# Reading an interface: a minibinder against a cupin

The target is a cupin from Jiulongibacter sediminis, and the sequence used here may be a single domain of the protein.

Target sequence: MKNLNEIQFDSEKPSVNIIEKTDKSNYLAIGLLNKQVLTKHKTSFKTILTVLKGKILFKIGLKKIELKSLQVFEIPINEEHEVIGLDSENIFILFQEKQ

Starting binder, 94 residues: QNKNNKKKLYTIEEIKEEFELYSDAPGQTDEEFDKVFNAFLKLFKEFYGGAGEDEGYAFSSKEVYSMLDYTFAYVDGDEEAKEKFKELIEKIKQ

Predicted structure:
Amino acid sequence: MKNLNEIQFDSEKPSVNIIEKTDKSNYLAIGLLNKQVLTKHKTSFKTILTVLKGKILFKIGLKKIELKSLQVFEIPINEEHEVIGLDSENIFILFQEKQ
Amino acid sequence: QNKNNKKKLYTIEEIKEEFELYSDAPGQTDEEFDKVFNAFLKLFKEFYGGAGEDEGYAFSSKEVYSMLDYTFAYVDGDEEAKEKFKELIEKIKQ
């Protein structure tokens, strides 16, 4: 059993935690402190983002979308994006479907 | 936890493990990861001076993450990230 409320935050970088990783999927938990940024990037994997705690700013192109606890968002493939923590402690999960 | 900019010794393989972890967060393919890490190795060789197979390098967690961040940006077409990588290495080697 993994308790996502007990992930450790890191003052120097985003906290990235593997929940489960298989040949077909990545399942990750991300912790961001206030103003921490998960770097701007894009992915070819279909990715579902779910916020578990706090609030994040999801930036994609010129759009900015606030996502709060229990909101679910599908990240468009091959579109550059970044994620910024807005509360003091923020937790979201990513489920990524590989091919 | 990294609380005080404390440095520890990283081998190239340990740095690669950090790159793999942060490549999974953006959801990169194995091919995309290889491109990024090969770019890191070239930048590291060019500005740090090359790496012994088992040599340990003293970095803080923040420095390793910064090298990673600049390398991802460089591969994505941000040419200024190469200069930032160089400046970081020069600061570390002072």
């Amino acid at each position: 059993m993994k308790n996502l409320n007990e992930i450790q935050f890191d003052s120097e970088k985003p906290s990235v935690n593997i929940i489960e990783k298989t040949d077909k999927s990545n399942y990750l938990a991300i912790g961001l402190l206030n103003k921490q940024v998960l770097t701007k990037h894009k992915t070819s994997f279909k990715t579902i983002l779910t916020v578990l705690k706090g609030k994040i700013l999801f930036k994609i192109g010129l759009k900015k979308i606030e996502l709060k606890s229990l909101q679910v968002f599908e990240i468009p493939i091959n579109e550059e994006h970044e994620v910024i923590g807005l509360d003091s402690e923020n937790i979201f999960i990513l489920f990524q479907e590989k091919q | 936890q990294n609380k005080n900019n404390k440095k520890k010794l990283y081998t190239i393989e340990e740095i690669k493990e950090e790159f793999e972890l942060y490549s999974d967060a953006p959801g990169q393919t194995d091919e995309e990861f290889d491109k990024v890490f090969n770019a890191f190795l070239k930048l590291f060789k060019e500005f740090y001076g090359g790496a012994g197979e088992d040599e340990g390098y003293a970095f803080s967690s923040k420095e390793v993450y910064s090298m990673l961040d600049y390398t991802f940006a460089y591969v994505d077409g941000d040419e200024e990230a190469k200069e930032k990588f160089k400046e970081l290495i020069e600061k570390i080697k002072q």

The site spans strands and loops. The target's strands supply V16, I18, L28 and L38, along with K21 and Q96, while its loops supply E12 to P14, T39 to F45, and E80. The binder meets this surface mainly through helix 1, the loop after it, and helix 3.

All structures here are computed, and the binding outcomes are predictions drawn from them, not measurements. Each variant is made from the best design so far, called the reference, and compared with it.

## 1. Q28L

Q: What happens when the binder's loop residue Q28 becomes leucine?

A: Q28L is predicted to be neutral. The glutamine only grazes target F45, and the leucine only grazes target K42 and F45. A hydrophobic side chain probably has little to gain where so little is buried. The starting design remains the reference.

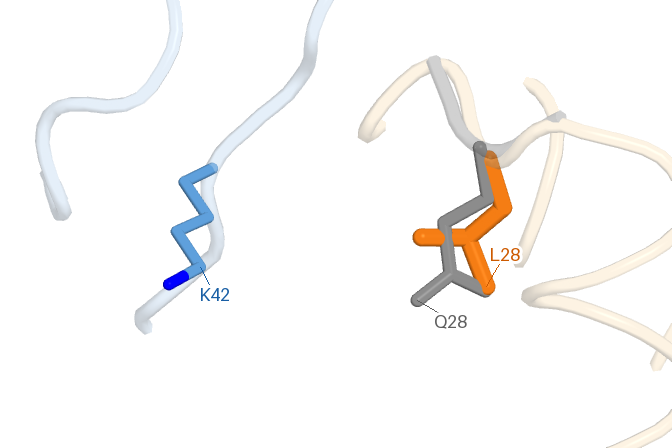
Q28L beside target K42, with the old side chain in gray, the new one in orange and the target in blue. The close-ups each come from a single predicted structure, whose polar contacts are dashed; only those that persist from model to model count as bonds in the text.

## 2. Y22L and K62R

Q: How does the binder fare with Y22L in helix 1 and K62R in helix 3?

A: The pair ranks lower and is dropped. In the reference, binder Y22 rests against target K13, P14 and V16 and hydrogen-bonds to the P14 backbone, while binder K62 lies against target E12. The variant cannot be placed reliably, so its contacts are unknown. Leucine's lack of a hydroxyl is a plausible cause, though the swaps are not separated.

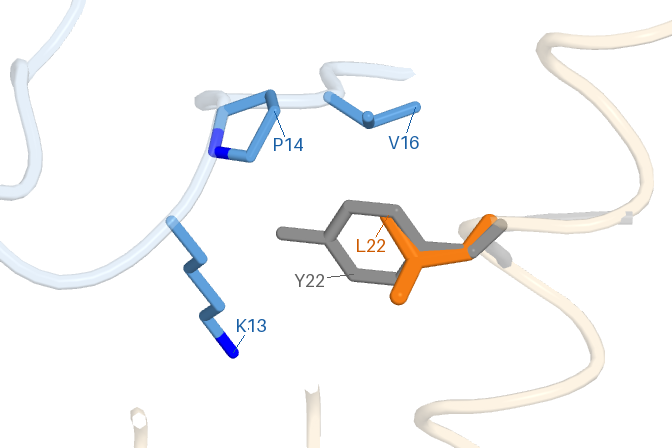
Y22L with target K13, P14 and V16.

## 3. E18K

Q: What does a charge reversal at the binder's E18, in helix 1, do?

A: E18K is far less likely to bind, by the model. The glutamate forms a salt bridge with target K13, and with lysine no dependable pose emerges. The likely reason is that attraction gives way to repulsion between positive charges. The binder keeps E18.

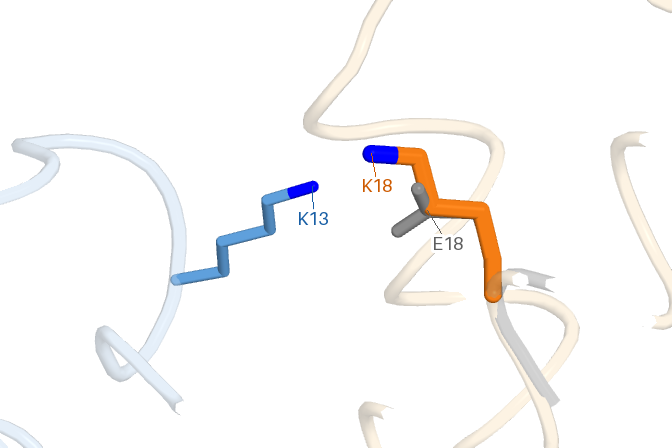
E18K laid onto the reference's pose, beside target K13.

## 4. P26F and K62R

Q: What if K62R is paired with P26F, at the end of the binder's helix 1?

A: This pair is strongly favored by the calculation. Like the proline, F26 touches target H41 and hydrogen-bonds through its backbone to target T43, but it also reaches target L38. R62 adds a salt bridge to the existing contact with target E12. Binder G27 and E32 gain hydrogen bonds to target S44, and binder S61 meets target E12, while binder Y22 leaves target K13.

Added hydrophobic burial, the new charge pair or both could explain the gain. Both swaps enter the reference.

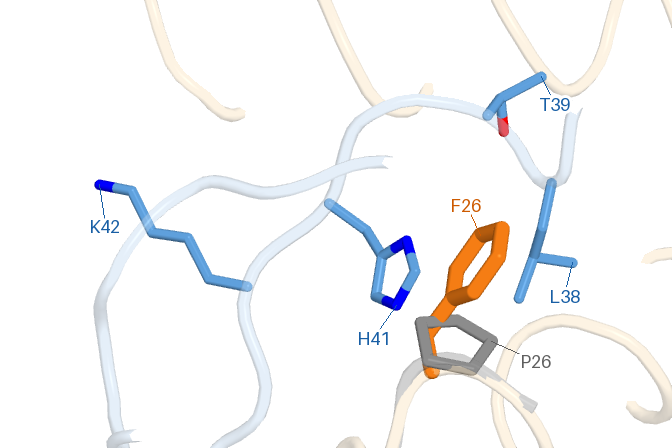
P26F with target L38, T39, H41 and K42.

## 5. L21F

Q: How does phenylalanine compare with leucine at binder position 21, in helix 1?

A: L21F is predicted to be deleterious. Leucine nestles against V16 and I18 on a target strand, whereas phenylalanine only skims them. The flat, rigid ring seems to fit this patch less well than a branched chain, and the binder keeps L21.

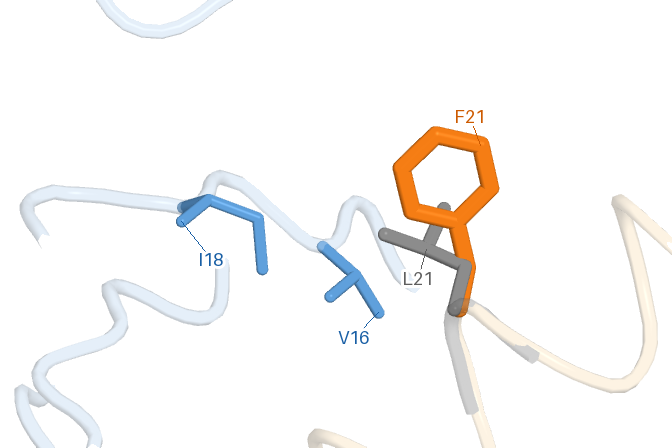
L21F with target V16 and I18.

## 6. A25Y and D69S

Q: What follows from A25Y in the binder's helix 1 together with D69S in helix 3?

A: The variant ranks far lower and is set aside. Alanine sits against target V16, while tyrosine reaches target L28, I30, L38, H41 and L94 and hydrogen-bonds to H41. Serine retains little of D69's contact with target T39.

Nearby, binder F26 moves from target L38 to T39, and the backbones of binder D24 and G27 lose hydrogen bonds to target Q96 and S44, respectively. The bulky ring may win its contacts by displacing its neighbors, although D69S could contribute.

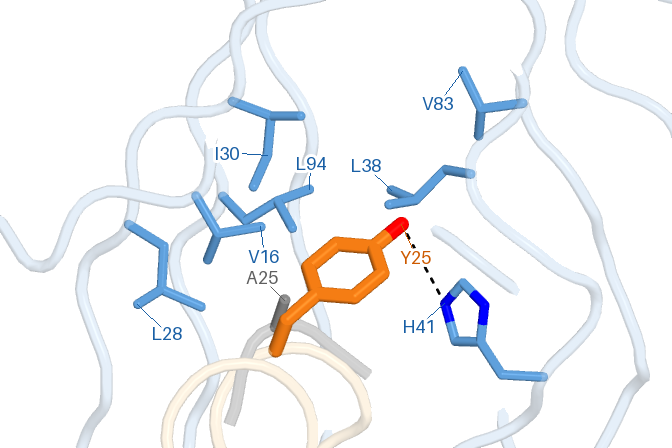
A25Y among target V16, L28, I30, L38, H41 and L94.

## 7. F26I and E32G

Q: What is the effect of F26I combined with E32G in the binder's helix 2?

A: The calculation disfavors the combination, so the reference stands. Isoleucine still touches target H41 but loses target L38 and the backbone hydrogen bond to target T43. Glycine gives up E32's bond to target S44. Binder G27 also loses its bond to T43, and binder Y22 shifts from target P14 and V16 to T39. Either swap could be responsible.

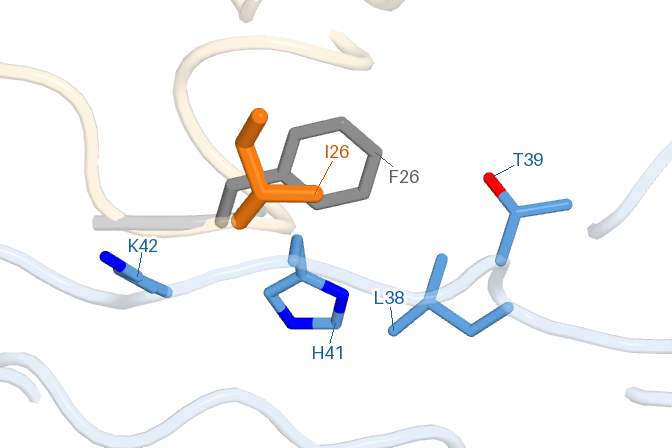
F26I with target L38, T39, H41 and K42.

## 8. G27L and Y65T

Q: How does the binder respond to G27L in its loop and Y65T in helix 3?

A: Together they are predicted to be very harmful, and neither is kept. G27's backbone hydrogen-bonds to target T43 and S44. Y65 lies across target K13, P14 and T39 and bonds to the backbone of target V37 and T39. The model finds no trustworthy arrangement for the variant, leaving open whether a crowded loop or the missing ring matters more.

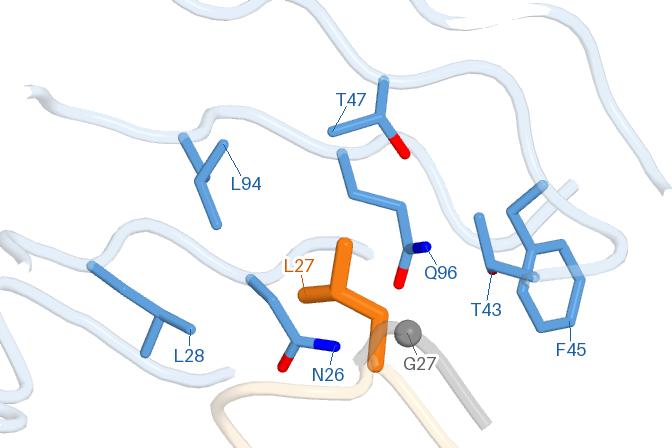
G27L with target N26, L28, T43, F45 and Q96.

## 9. Y65E

Q: What happens when the binder's Y65 alone becomes glutamate?

A: Y65E makes binding less likely, by the model. Of the tyrosine's partners, only target K13 remains. Binder S61 and R62 also stop packing against target E12, and binder Y22 leaves target V16. A negative charge near E12 may unsettle this part of the interface. The tyrosine stays.

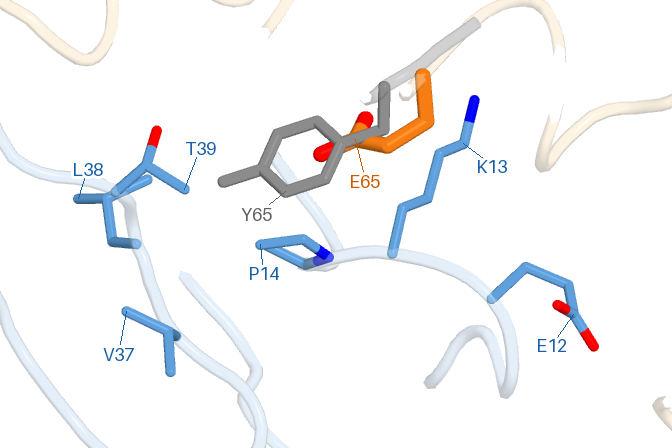
Y65E with target E12, K13, P14, V37 and T39.

## 10. G27V

Q: What does valine do in place of the binder's loop glycine, G27?

A: G27V is strongly disfavored by the calculation. Valine gains contact with target F45, Q96 and K98 but forfeits the backbone hydrogen bonds to target T43 and S44. Despite some gains elsewhere, binder L21 loses target I18 and binder A25 loses target V16. Glycine, which stays, probably allows a close approach or backbone shape that a side chain prevents.

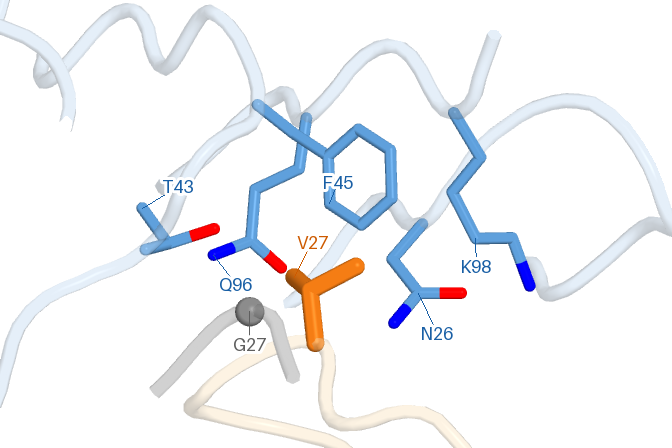
G27V with target N26, T43, F45, Q96 and K98.

## 11. Y22D and G27N

Q: How do the small polar side chains of Y22D and G27N serve the binder?

A: This variant is much less likely to bind, by the model, and is discarded. Its position on the target is too uncertain to read contacts from. Aspartate probably cannot reproduce Y22's fit against target P14 and V16, and asparagine may hinder the backbone's approach to target T43 and S44.

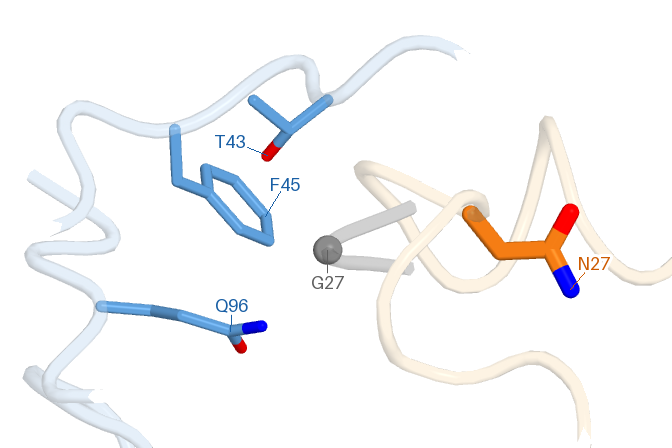
G27N laid onto the reference's pose, with target T43, F45 and Q96.

## 12. Y65V

Q: What if the binder's Y65 becomes valine?

A: Y65V ranks about level with the reference, which is retained. Valine keeps only target K13, and helix 1 adjusts, with binder Y22 gaining K13 but losing target V16 and its bond to target P14. The ring and hydroxyl at position 65 thus appear dispensable. Since glutamate keeps the same partner yet ranks lower, its charge or polarity is the likelier problem in variant 9.

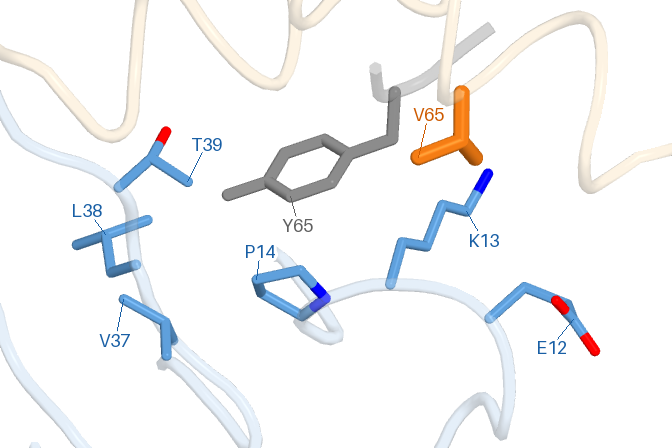
Y65V with target E12, K13, P14, V37 and T39.

## 13. F26E and D69Q

Q: What comes of giving the binder F26E along with D69Q?

A: The pair is predicted to be harmless, with no gain to carry forward. Glutamate holds on to target H41 but loses target L38 and the backbone bond to target T43, and glutamine merely brushes target T39. Binder A25, G27 and Y65 lose hydrogen bonds too. The contacts do not explain this tolerance, which cautions against crediting phenylalanine alone for variant 4.

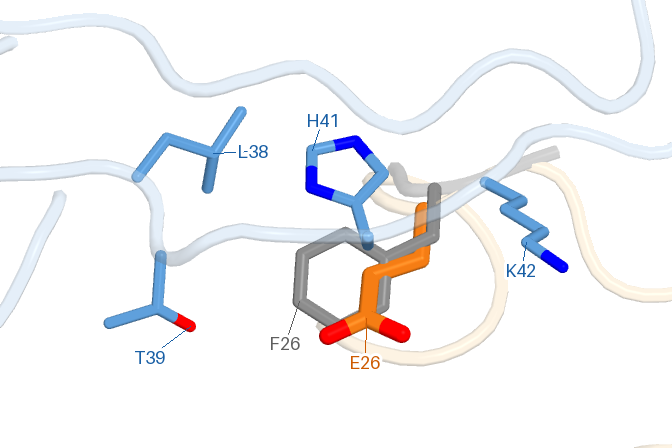
F26E with target L38, T39, H41 and K42.

## 14. A25F

Q: How does the binder fare with A25F as its only swap?

A: A25F is predicted to be highly deleterious. The ring keeps alanine's contact with target V16 and adds target I30, L38, H41 and L94. However, binder F26 loses L38, binder S61 loses target E12, and binder Y65 loses its bond to target V37. This echoes variant 6 and suggests that bulk here disturbs the surrounding fit, whatever it touches. Alanine stays.

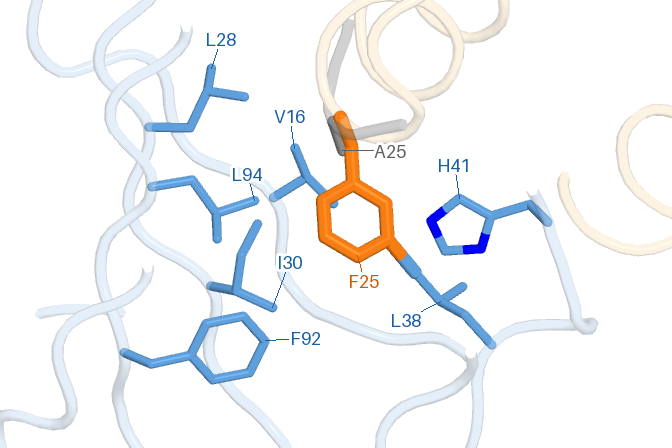
A25F among target V16, I30, L38, H41 and L94.

## 15. Y22R and A25K

Q: What happens when Y22R and A25K add positive charge to the binder's helix 1?

A: The variant ranks far below the reference and is not kept. Y22 and A25 both lean on target V16, with Y22 also covering target P14, but their replacements yield no reliable complex. Long, charged side chains probably suit this nonpolar patch poorly, especially with target K13 nearby.

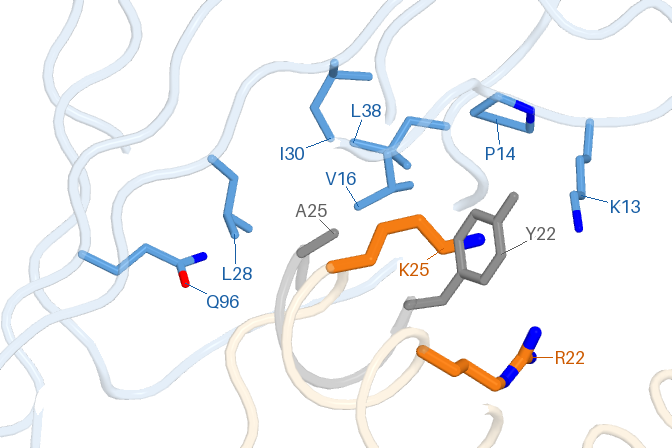
A25K and Y22R with target K13, P14, V16, L38 and Q96.

## 16. F26T and Y65E

Q: What results from pairing F26T with Y65E in the binder?

A: The swaps are predicted to be harmful, and the reference is unchanged. Threonine retains only target H41, while glutamate hardly reaches target E12 and K13. Binder Y22 shifts to target T39, and binder G27 loses its bond to target S44. Y65E already ranks lower alone, so the threonine need not be at fault.

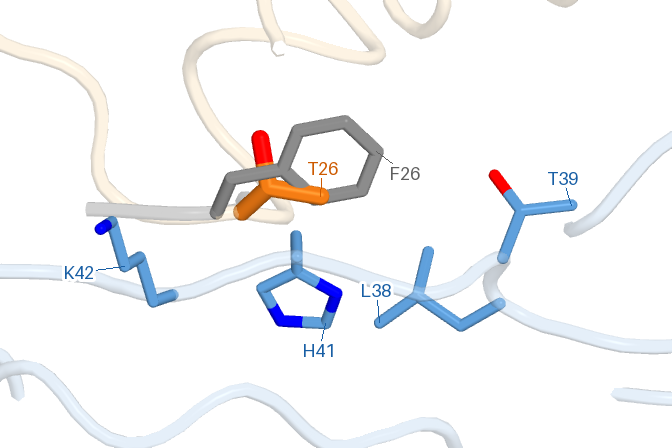
F26T with target L38, T39, H41 and K42.

## 17. E18D

Q: What does shortening the binder's E18 to aspartate do?

A: E18D is predicted to be neutral, and glutamate stays. Both acids form the salt bridge with target K13. Taken with E18K, this suggests that the sign of the charge matters more here than side-chain length.

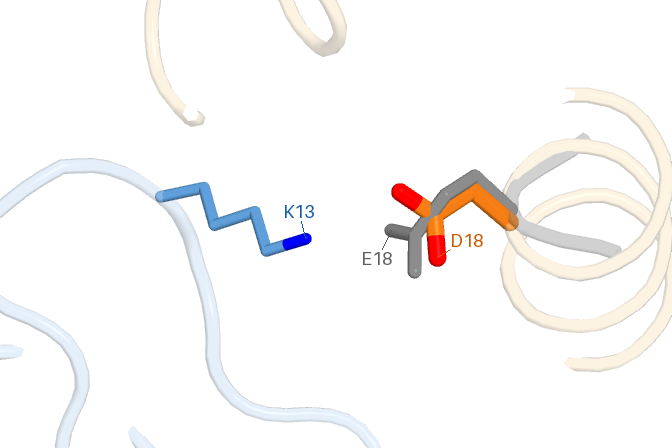
E18D beside target K13.

## 18. T29L and D76N

Q: How does the binder fare with T29L in its loop and D76N in helix 3?

A: The pair is predicted to be beneficial and joins the reference. Leucine, like threonine, rests on target F45. Asparagine removes a negative charge close to target E80 and makes only glancing contact with it and target K42.

Hydrogen bonds rearrange as well. Binder Q28 and Y65 gain bonds to target K42 and T39, respectively, while binder F26 loses its bond to target T43, and binder G27 and E32 lose theirs to target S44. A better hydrophobic match, reduced repulsion or both may account for the gain.

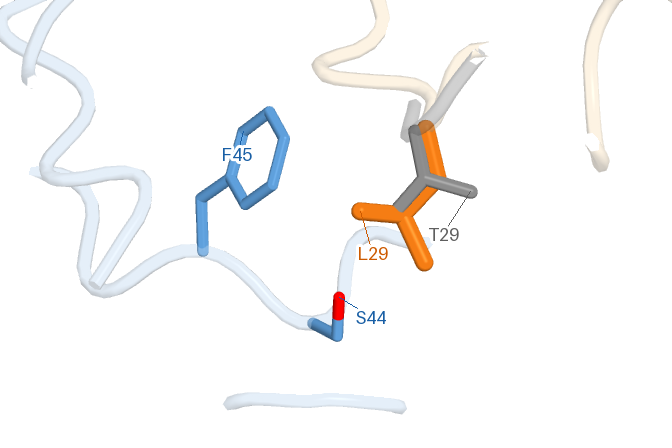
T29L with target S44 and F45.

## 19. S61G

Q: What happens when the binder's S61, in helix 3, becomes glycine?

A: S61G is more likely to bind, by the model, and is carried forward. In the reference, serine has only faint contact with target D10, E12 and K13. Glycine forms a backbone hydrogen bond to E12, and binder D69 gains a bond to target T39. Removing the side chain may let the helix settle closer to the target loop.

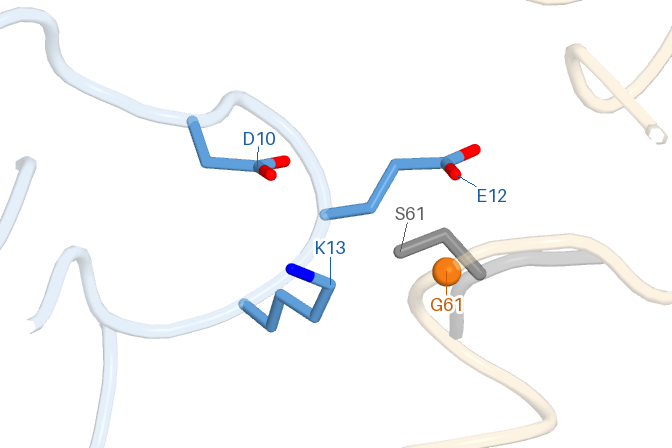
S61G with target D10, E12 and K13.

## What this target wants from a binder

The best design is variant 19, which carries P26F, T29L, S61G, K62R and D76N. It ranks far higher than the start, and its interface is predicted with confidence.

Final sequence: QNKNNKKKLYTIEEIKEEFELYSDAFGQLDEEFDKVFNAFLKLFKEFYGGAGEDEGYAFSGREVYSMLDYTFAYVNGDEEAKEKFKELIEKIKQ

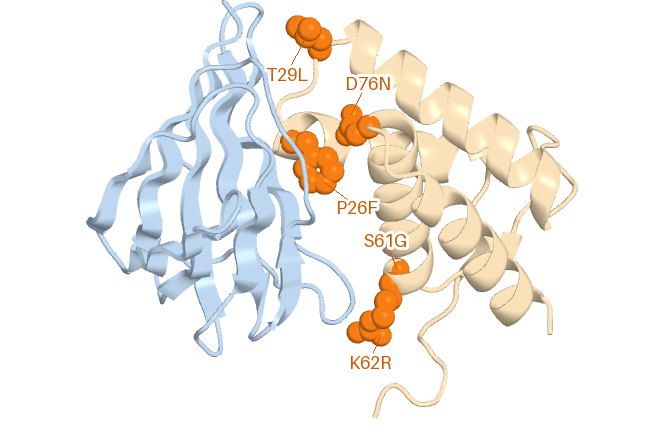
The final complex, with the target in pale blue, the binder in pale orange and the side chains that differ from the start as orange spheres.

Along the binder's helix 1, the predictions favor an acid at 18 facing target K13, leucine at 21 on target V16 and I18, and a small residue such as alanine at 25. Tyrosine at 22 seems worth keeping against target P14 and V16, although it is only ever replaced alongside another swap. Binder D24 pairs with target K21 but is untested.

Where that helix runs into the loop, the predictions favor glycine at 27, whose backbone bonds to target T43. Phenylalanine at 26 covers target L38 and H41, and leucine at 29 covers target F45. Each arrives in a favored pair, so its own share is unknown, and glutamate at 26 is tolerated alongside D69Q.

On helix 3, the calculation prefers glycine at 61, next to target E12. Arginine at 62 facing E12 and a neutral residue at 76 near target E80 are favored as members of those pairs. Position 65 accepts tyrosine or valine.

The predictions argue against a positive charge at binder position 18, aromatic bulk at 21 or 25, a side chain at 27, and glutamate at 65. Against this cupin, they favor matched charges and a close backbone fit over large side chains that add contacts at their neighbors' expense.